Designing a minibinder for 7,8-dihydroneopterin aldolase

The target is 7,8-dihydroneopterin aldolase, an enzyme of folate biosynthesis, here from Alphaproteobacteria. The site spans strands, a helical stretch and neighbouring loops, and the binder is a helical miniprotein of 81 residues. All structures and outcomes below are computed, not measured.

Target sequence: MKTEIIIRNLRIHGYHGLKEAEKALGQIFEVDITCDMHTDVPPRDVMEDTVCYGEICDLVVSVSENEVFNLIETLAERIASAIFASFPPIQKVRVEIRKPRAPIRHIVNHVGIAIERDRHG

Starting binder: NKELEKEVEELLKQVEELEKKQKELMKKGGSEEVTEMIKFRKNNVLYLREEVAPMSEASVKFYKNVIKKYRKNIKMLRALQ

Here is the predicted structure of the unmutated complex.
Amino acid sequence: MKTEIIIRNLRIHGYHGLKEAEKALGQIFEVDITCDMHTDVPPRDVMEDTVCYGEICDLVVSVSENEVFNLIETLAERIASAIFASFPPIQKVRVEIRKPRAPIRHIVNHVGIAIERDRHG
Amino acid sequence: NKELEKEVEELLKQVEELEKKQKELMKKGGSEEVTEMIKFRKNNVLYLREEVAPMSEASVKFYKNVIKKYRKNIKMLRALQ
Repeated sequence: MKTEIIIRNLRIHGYHGLKEAEKALGQIFEVDITCDMHTDVPPRDVMEDTVCYGEICDLVVSVSENEVFNLIETLAERIASAIFASFPPIQKVRVEIRKPRAPIRHIVNHVGIAIERDRHG
Repeated sequence: NKELEKEVEELLKQVEELEKKQKELMKKGGSEEVTEMIKFRKNNVLYLREEVAPMSEASVKFYKNVIKKYRKNIKMLRALQ
């Protein structure tokens, strides 16, 4: 059976961005993550057979705190790579990162990017 | 959370004061980069105001840390004027 681990609207603070305001002052980013894994049928109801979404959140925060990127695409790719390295059962990751108050002249709710990666693709 | 709401409203008043002063300084050849930074901070304070209003206790630490960073940034921007 395919299991999807869902994290929606994780808030992180970071200095990612190309604009000097972003680099100097920072901002809150909104992050969505989905991770696909295979689960046995019937499931054994044990933690060893799954991945803790709290640990995934901790990893995302750690990536954002330990590095600064010009492009949020790069942050998203680095998050996906870290998830694959840390959680072997995960076979596919989607990462969406949004800037709810990006420094642009247009009126939007947010701007953002999403990437999707397969472990071996 | 009422206490965080008060702190965020204070931040908003402070950044609006910076904005008013910066508009006058731009008439005298002030910095466009500082103008952009003040605008960015103000927009983020407005986002923060929306975030703190409907809060659980679990969220409080994260937003207190953000408020602390924004307070420091406002002091820095005031010094750049």

On the target, A21, E22 and L25 form the helical part of the site, the strands present R11, I12, H13, Q27, I28 and E30, and a loop carries P100, R101 and P103. The binder meets this surface with helices 2 and 3. Every mutation is in the binder, and each design is built on and compared with the reference, meaning the best design so far.

1. Q: Would M37V/N44D/Y47R be a step backward for this binder? A: Yes, predicted binding worsens greatly, and the start remains the reference. Beforehand, on helix 2, M37 rests on target A21 and L25, N44 skims the surface, and Y47 lies against target I28, P100 and R101 while hydrogen bonding to E30. The mutant cannot be placed reliably, so its contacts are unknown. Trading an aromatic ring for a positive charge beside target R101 may hurt, but no single mutation can be blamed.

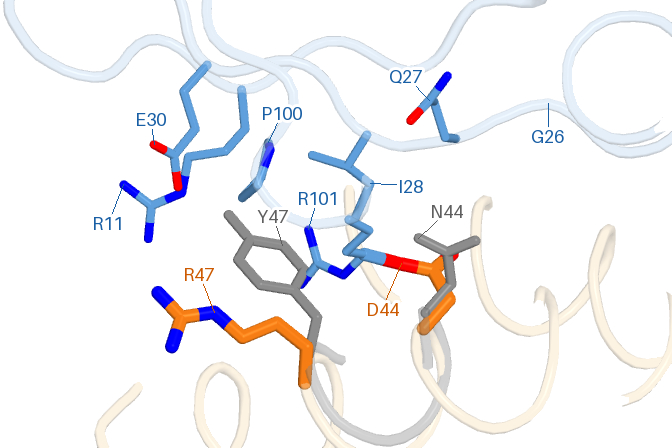
Y47R and N44D near target R11, G26, Q27, I28, E30, P100 and R101, with old side chains gray, new ones orange and target residues blue. Dashes in these pictures mark polar contacts in a single prediction; a bond that most other predictions lack is treated as absent in the text.

2. Q: How does N65S affect the thermodynamic favourability of binding? A: It is predicted to be essentially unaffected, and the mutation is not kept. Neither asparagine nor serine at this helix 3 position makes a lasting contact with the target.

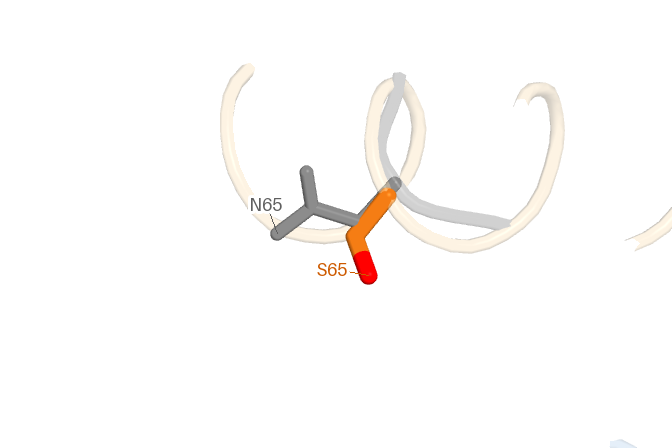
N65S, with no target residue close enough to draw.

3. Q: Would the R41F variant hurt the binder's grip on the target? A: No, binding is expected to hold steady, and the reference stands. On helix 2, R41 leans on target L25 and hydrogen bonds to the backbone of L25 and G26. Phenylalanine only grazes L25, while binder N44 settles against target Q27, perhaps offsetting the loss.

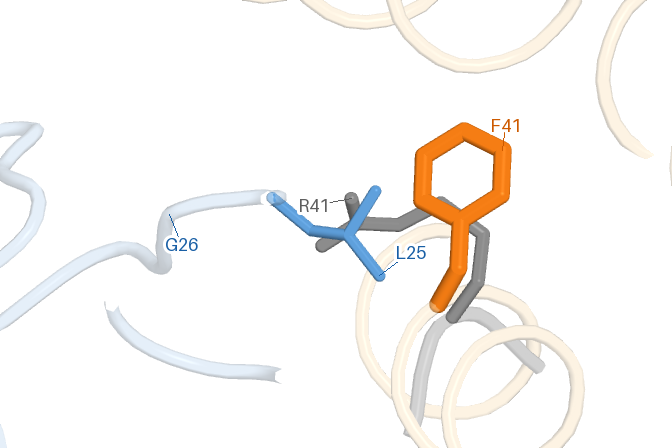
R41F beside target L25 and G26.

4. Q: Would ordering R41L give me a better binder than I have now? A: No, the prediction is an equivalent binder, so R41 stays. Leucine also gives up the backbone bonds and hardly reaches target L25. Binder N44 again meets target Q27, and binder N73 gains a hydrogen bond to the target L25 backbone. Nearby residues appear able to compensate for the arginine.

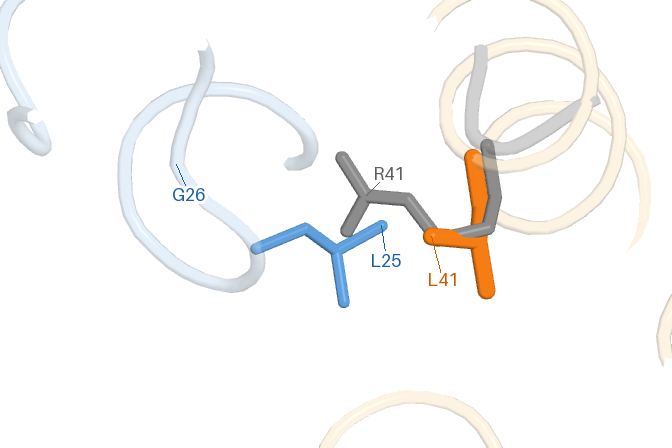
R41L beside target L25 and G26.

5. Q: Would E33T/N43S/A58S set this binder back? A: No, it is a predicted step forward and becomes the reference. On helix 2, E33 sits near the like charge of target E20, whereas neutral T33 has no stable contact. N43 only brushes target R101, but S43 hydrogen bonds to it through backbone and side chain. Position 58, on helix 3, has no steady partner either way. Less repulsion and new hydrogen bonding are both plausible causes, and their shares cannot be separated.

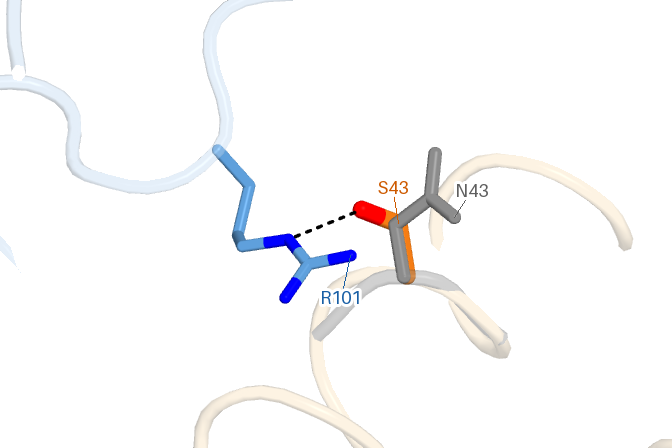
N43S beside target R101.

6. Q: What does E36R do to the favourability of binding? A: As computed, it stays about level, and the reference is unchanged. E36, on helix 2, scarcely reaches target A21, and arginine finds no lasting partner. The position seems too peripheral for this charge reversal to matter.

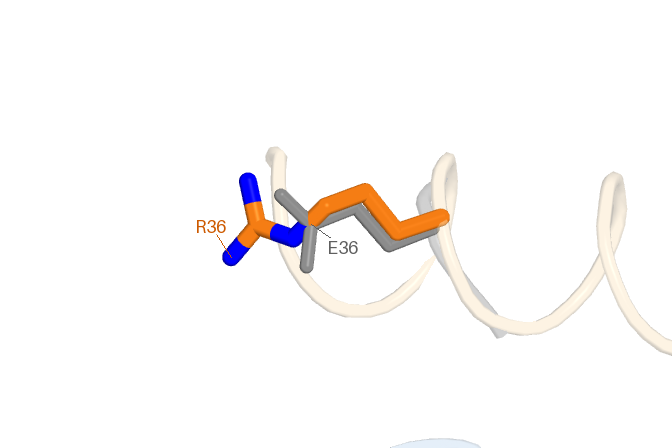
E36R, with no target residue near enough to show.

7. Q: Would F40R loosen the binder's hold? A: Yes, modelled binding weakens sharply, so F40 stays. Its ring, on helix 2, nestles against target A21, E22, L25 and Q27. Arginine lies against target A21, L25 and P103 and hydrogen bonds to Q27 and the R101 backbone, but the E22 contact goes, as does the side-chain bond from binder S43 to target R101. New polar bonds apparently cannot repay the loss of aromatic packing.

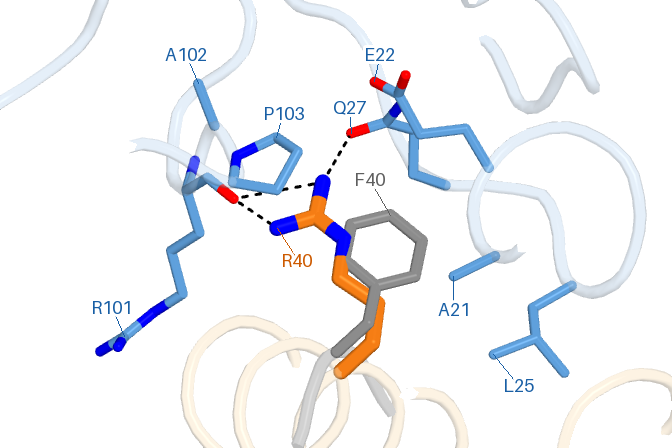
F40R among target A21, E22, L25, Q27, R101, A102 and P103.

8. Q: Would ordering F40T get me a better binder? A: No, a far worse one is predicted, and it is dropped. No dependable bound structure emerges, so new contacts cannot be read. Threonine is probably too small to cover the patch from target A21 to Q27. Together with F40R, this suggests a need for both bulk and nonpolar character.

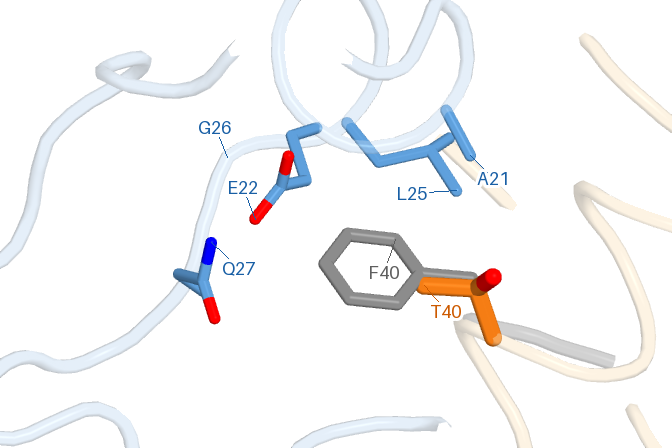
F40T with target A21, E22, L25, G26 and Q27.

9. Q: Would R41N be a step backward? A: No, the prediction is more like standing still, and the reference holds. Asparagine loses arginine's bonds to the target backbone and merely skims L25. Binder N44 gains a hydrogen bond to the target G26 backbone and contact with Q27, while binder S43 swaps its backbone bond to target R101 for packing. Gains and losses seem to cancel.

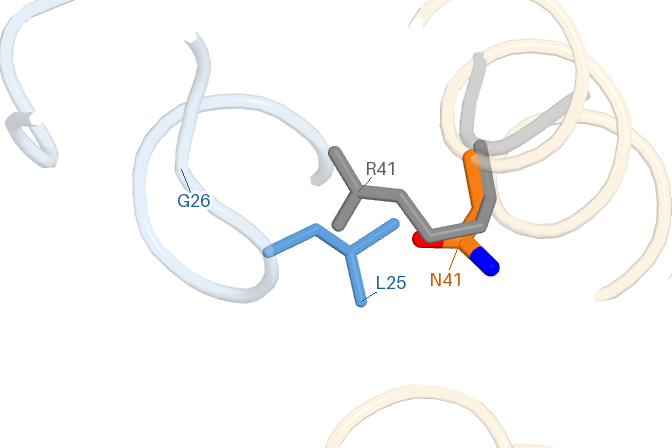
R41N beside target L25 and G26.

10. Q: How is the favourability of binding affected by R41F on the present reference? A: It is predicted to go up, and this design becomes the reference. As in design 3, phenylalanine gives up the backbone bonds and only grazes target L25, while binder N44 meets target Q27. Now binder N73 also bonds to the target L25 backbone, and binder M76 rests on target A24. The benefit may therefore be indirect, through better seating of helix 3. A mutation that is neutral in one background can help in another.

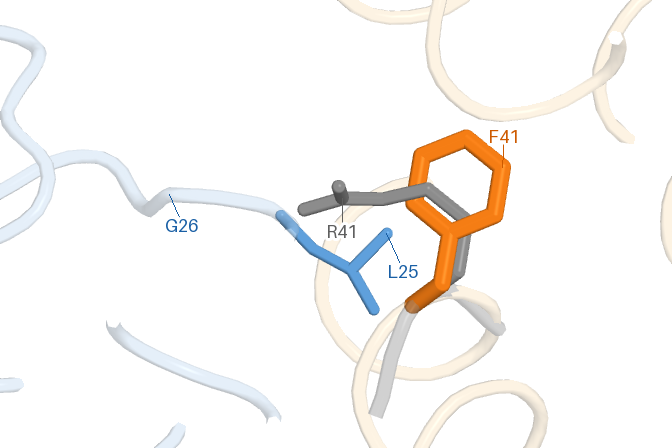
R41F with target L25 and G26.

11. Q: Would the Y70N variant hurt the binder's grip? A: Yes, it is expected to weaken binding and is not kept. Y70, on helix 3, lightly touches target H13, Q27 and I28, while asparagine holds no steady contact. New hydrogen bonds from binder N44 to the target G26 backbone and from binder K69 to target H13 do not rescue it. The ring may fill space or support its neighbours more than its light contacts suggest.

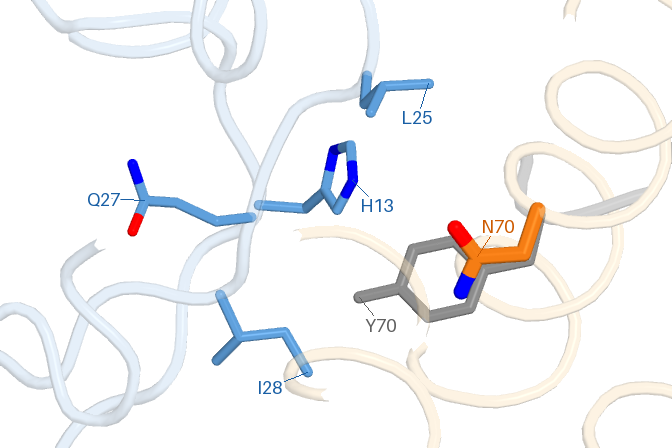
Y70N near target H13, L25, Q27 and I28.

12. Q: Would ordering P54V improve on the binder I have? A: Yes, it is predicted to be a far better binder and becomes the reference. Neither residue engages the target steadily, so contacts do not explain the gain. Proline lacks the backbone hydrogen that helical bonding needs, and replacing it may steady helix 2, though that is conjecture.

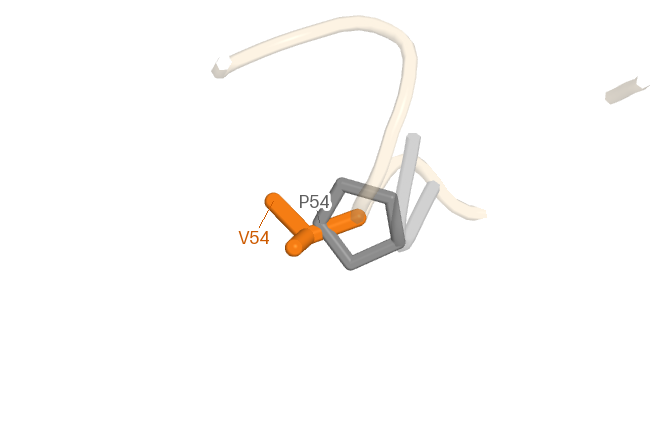
P54V, with no target residue close enough to draw.

13. Q: Would S43Y/E50D/F62Y set the binder back? A: Yes, computed binding worsens, and the reference stands. On helix 2, Y43 loses serine's hydrogen bonds to target R101, and the shorter D50 loses glutamate's salt bridge to the same residue. On helix 3, F62 covers target R11, I12 and I28, but Y62 keeps only R11. Binder V66 also leaves target I28, although binder Y47 gains packing against target E30. Any of these losses could contribute.

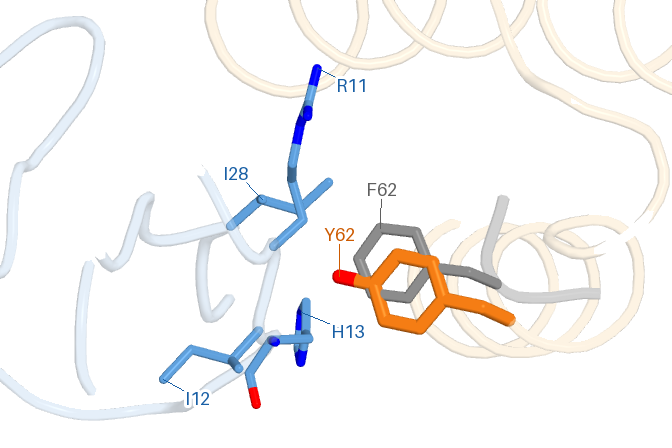
F62Y near target R11, I12, H13 and I28.

14. Q: How does Y63W change the favourability of binding? A: The modelled value hardly moves, so Y63 stays. On helix 3, tryptophan presses against target R11 and I28, which tyrosine only brushes, but binder V66 loses contact with target H13. The larger ring seems to redistribute packing without improving it.

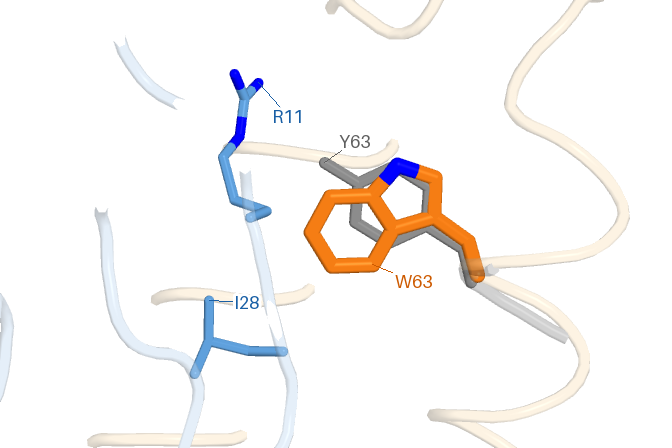
Y63W beside target R11 and I28.

15. Q: Would N44Y weaken the binder's hold? A: No, predicted binding holds steady, and the mutation is not carried forward. Where N44 makes only glancing contact from helix 2, tyrosine lies against target Q27, I28, P100 and R101, hydrogen bonding to Q27 and to the backbone of I28 and R101. However, binder S43 loses its side-chain bond to target R101, and binder F62 leaves target I28. These costs may cancel the gains.

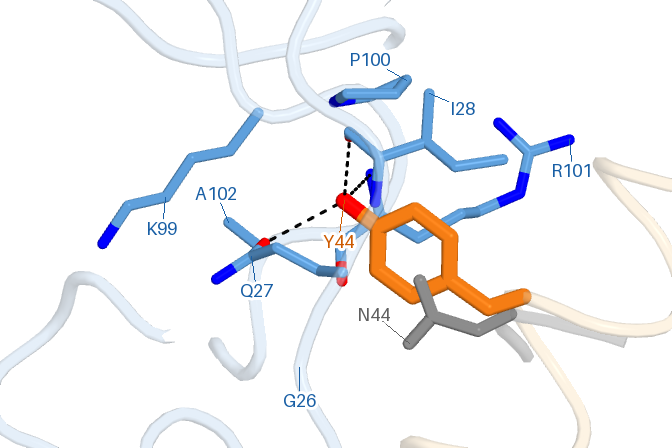
N44Y among target G26, Q27, I28, K99, P100, R101 and A102.

16. Q: Would ordering F40Y/F62Y/V66L give me a better binder? A: No, a worse one is predicted, and the reference is retained. Y40 keeps phenylalanine's packing and adds hydrogen bonds to target Q27 and the G26 backbone, while L66 keeps valine's contacts with target H13 and I28. But Y62 only skims target R11, I12 and H13, binder S43 loses its bonds to target R101, and binder K69 leaves target H13. F62Y is a suspect here and in design 13, though it is never tested alone.

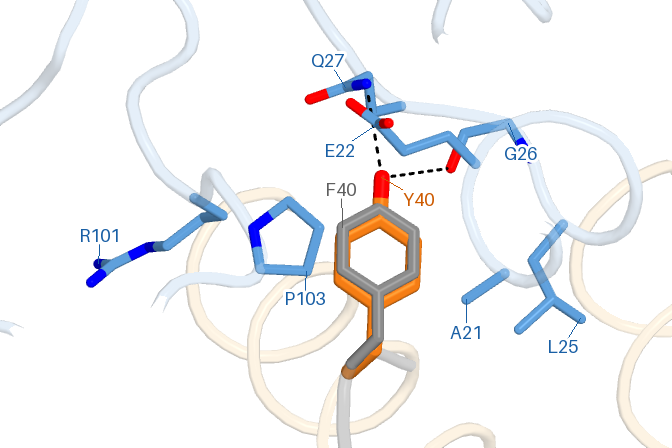
F40Y among target A21, E22, L25, G26, Q27, R101 and P103.

The best overall is design 12, which carries E33T/R41F/N43S/P54V/A58S. It is predicted to bind far better than the start, with a confidently modelled interface.

Final binder: NKELEKEVEELLKQVEELEKKQKELMKKGGSETVTEMIKFFKSNVLYLREEVAVMSESSVKFYKNVIKKYRKNIKMLRALQ

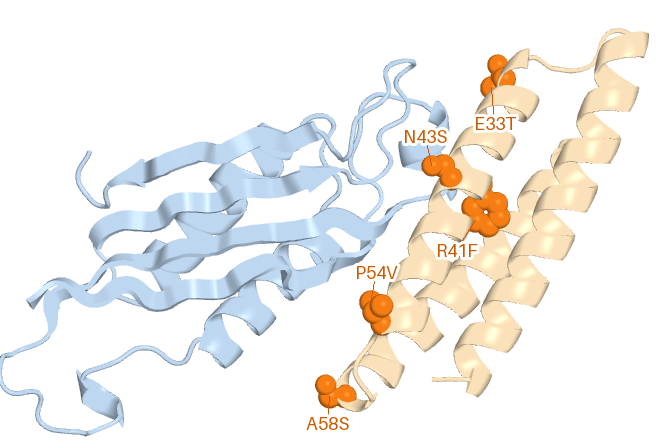
The whole final complex, with the target pale blue, the binder pale orange and side chains that differ from the start as orange spheres.

For this target, the predictions favor nonpolar packing flanked by matched polar groups. On helix 2, M37 and especially phenylalanine at 40 cover the patch around target A21 and L25, while tyrosine at 47 spans target I28, P100 and R101 and bonds to E30. A small hydrogen-bonding serine at 43 and a glutamate at 50 engage target R101, and binder E51 pairs with target R11. On helix 3, hydrophobic F62 and V66, joined by K69, cover the target strands, and N73, M76 and L77 gather around target L25.

The predictions also favor valine over proline at binder position 54, tyrosine over asparagine at 70, and phenylalanine at 41 once E33T/N43S/A58S is present. They argue against arginine or threonine at 40 and, less certainly because the mutations come in groups, against an acid at 33, arginine at 47, a shorter acid at 50, or tyrosine at 43 or 62. Extra contacts alone promise no predicted gain, particularly when they displace existing ones at target R101 or along the strands.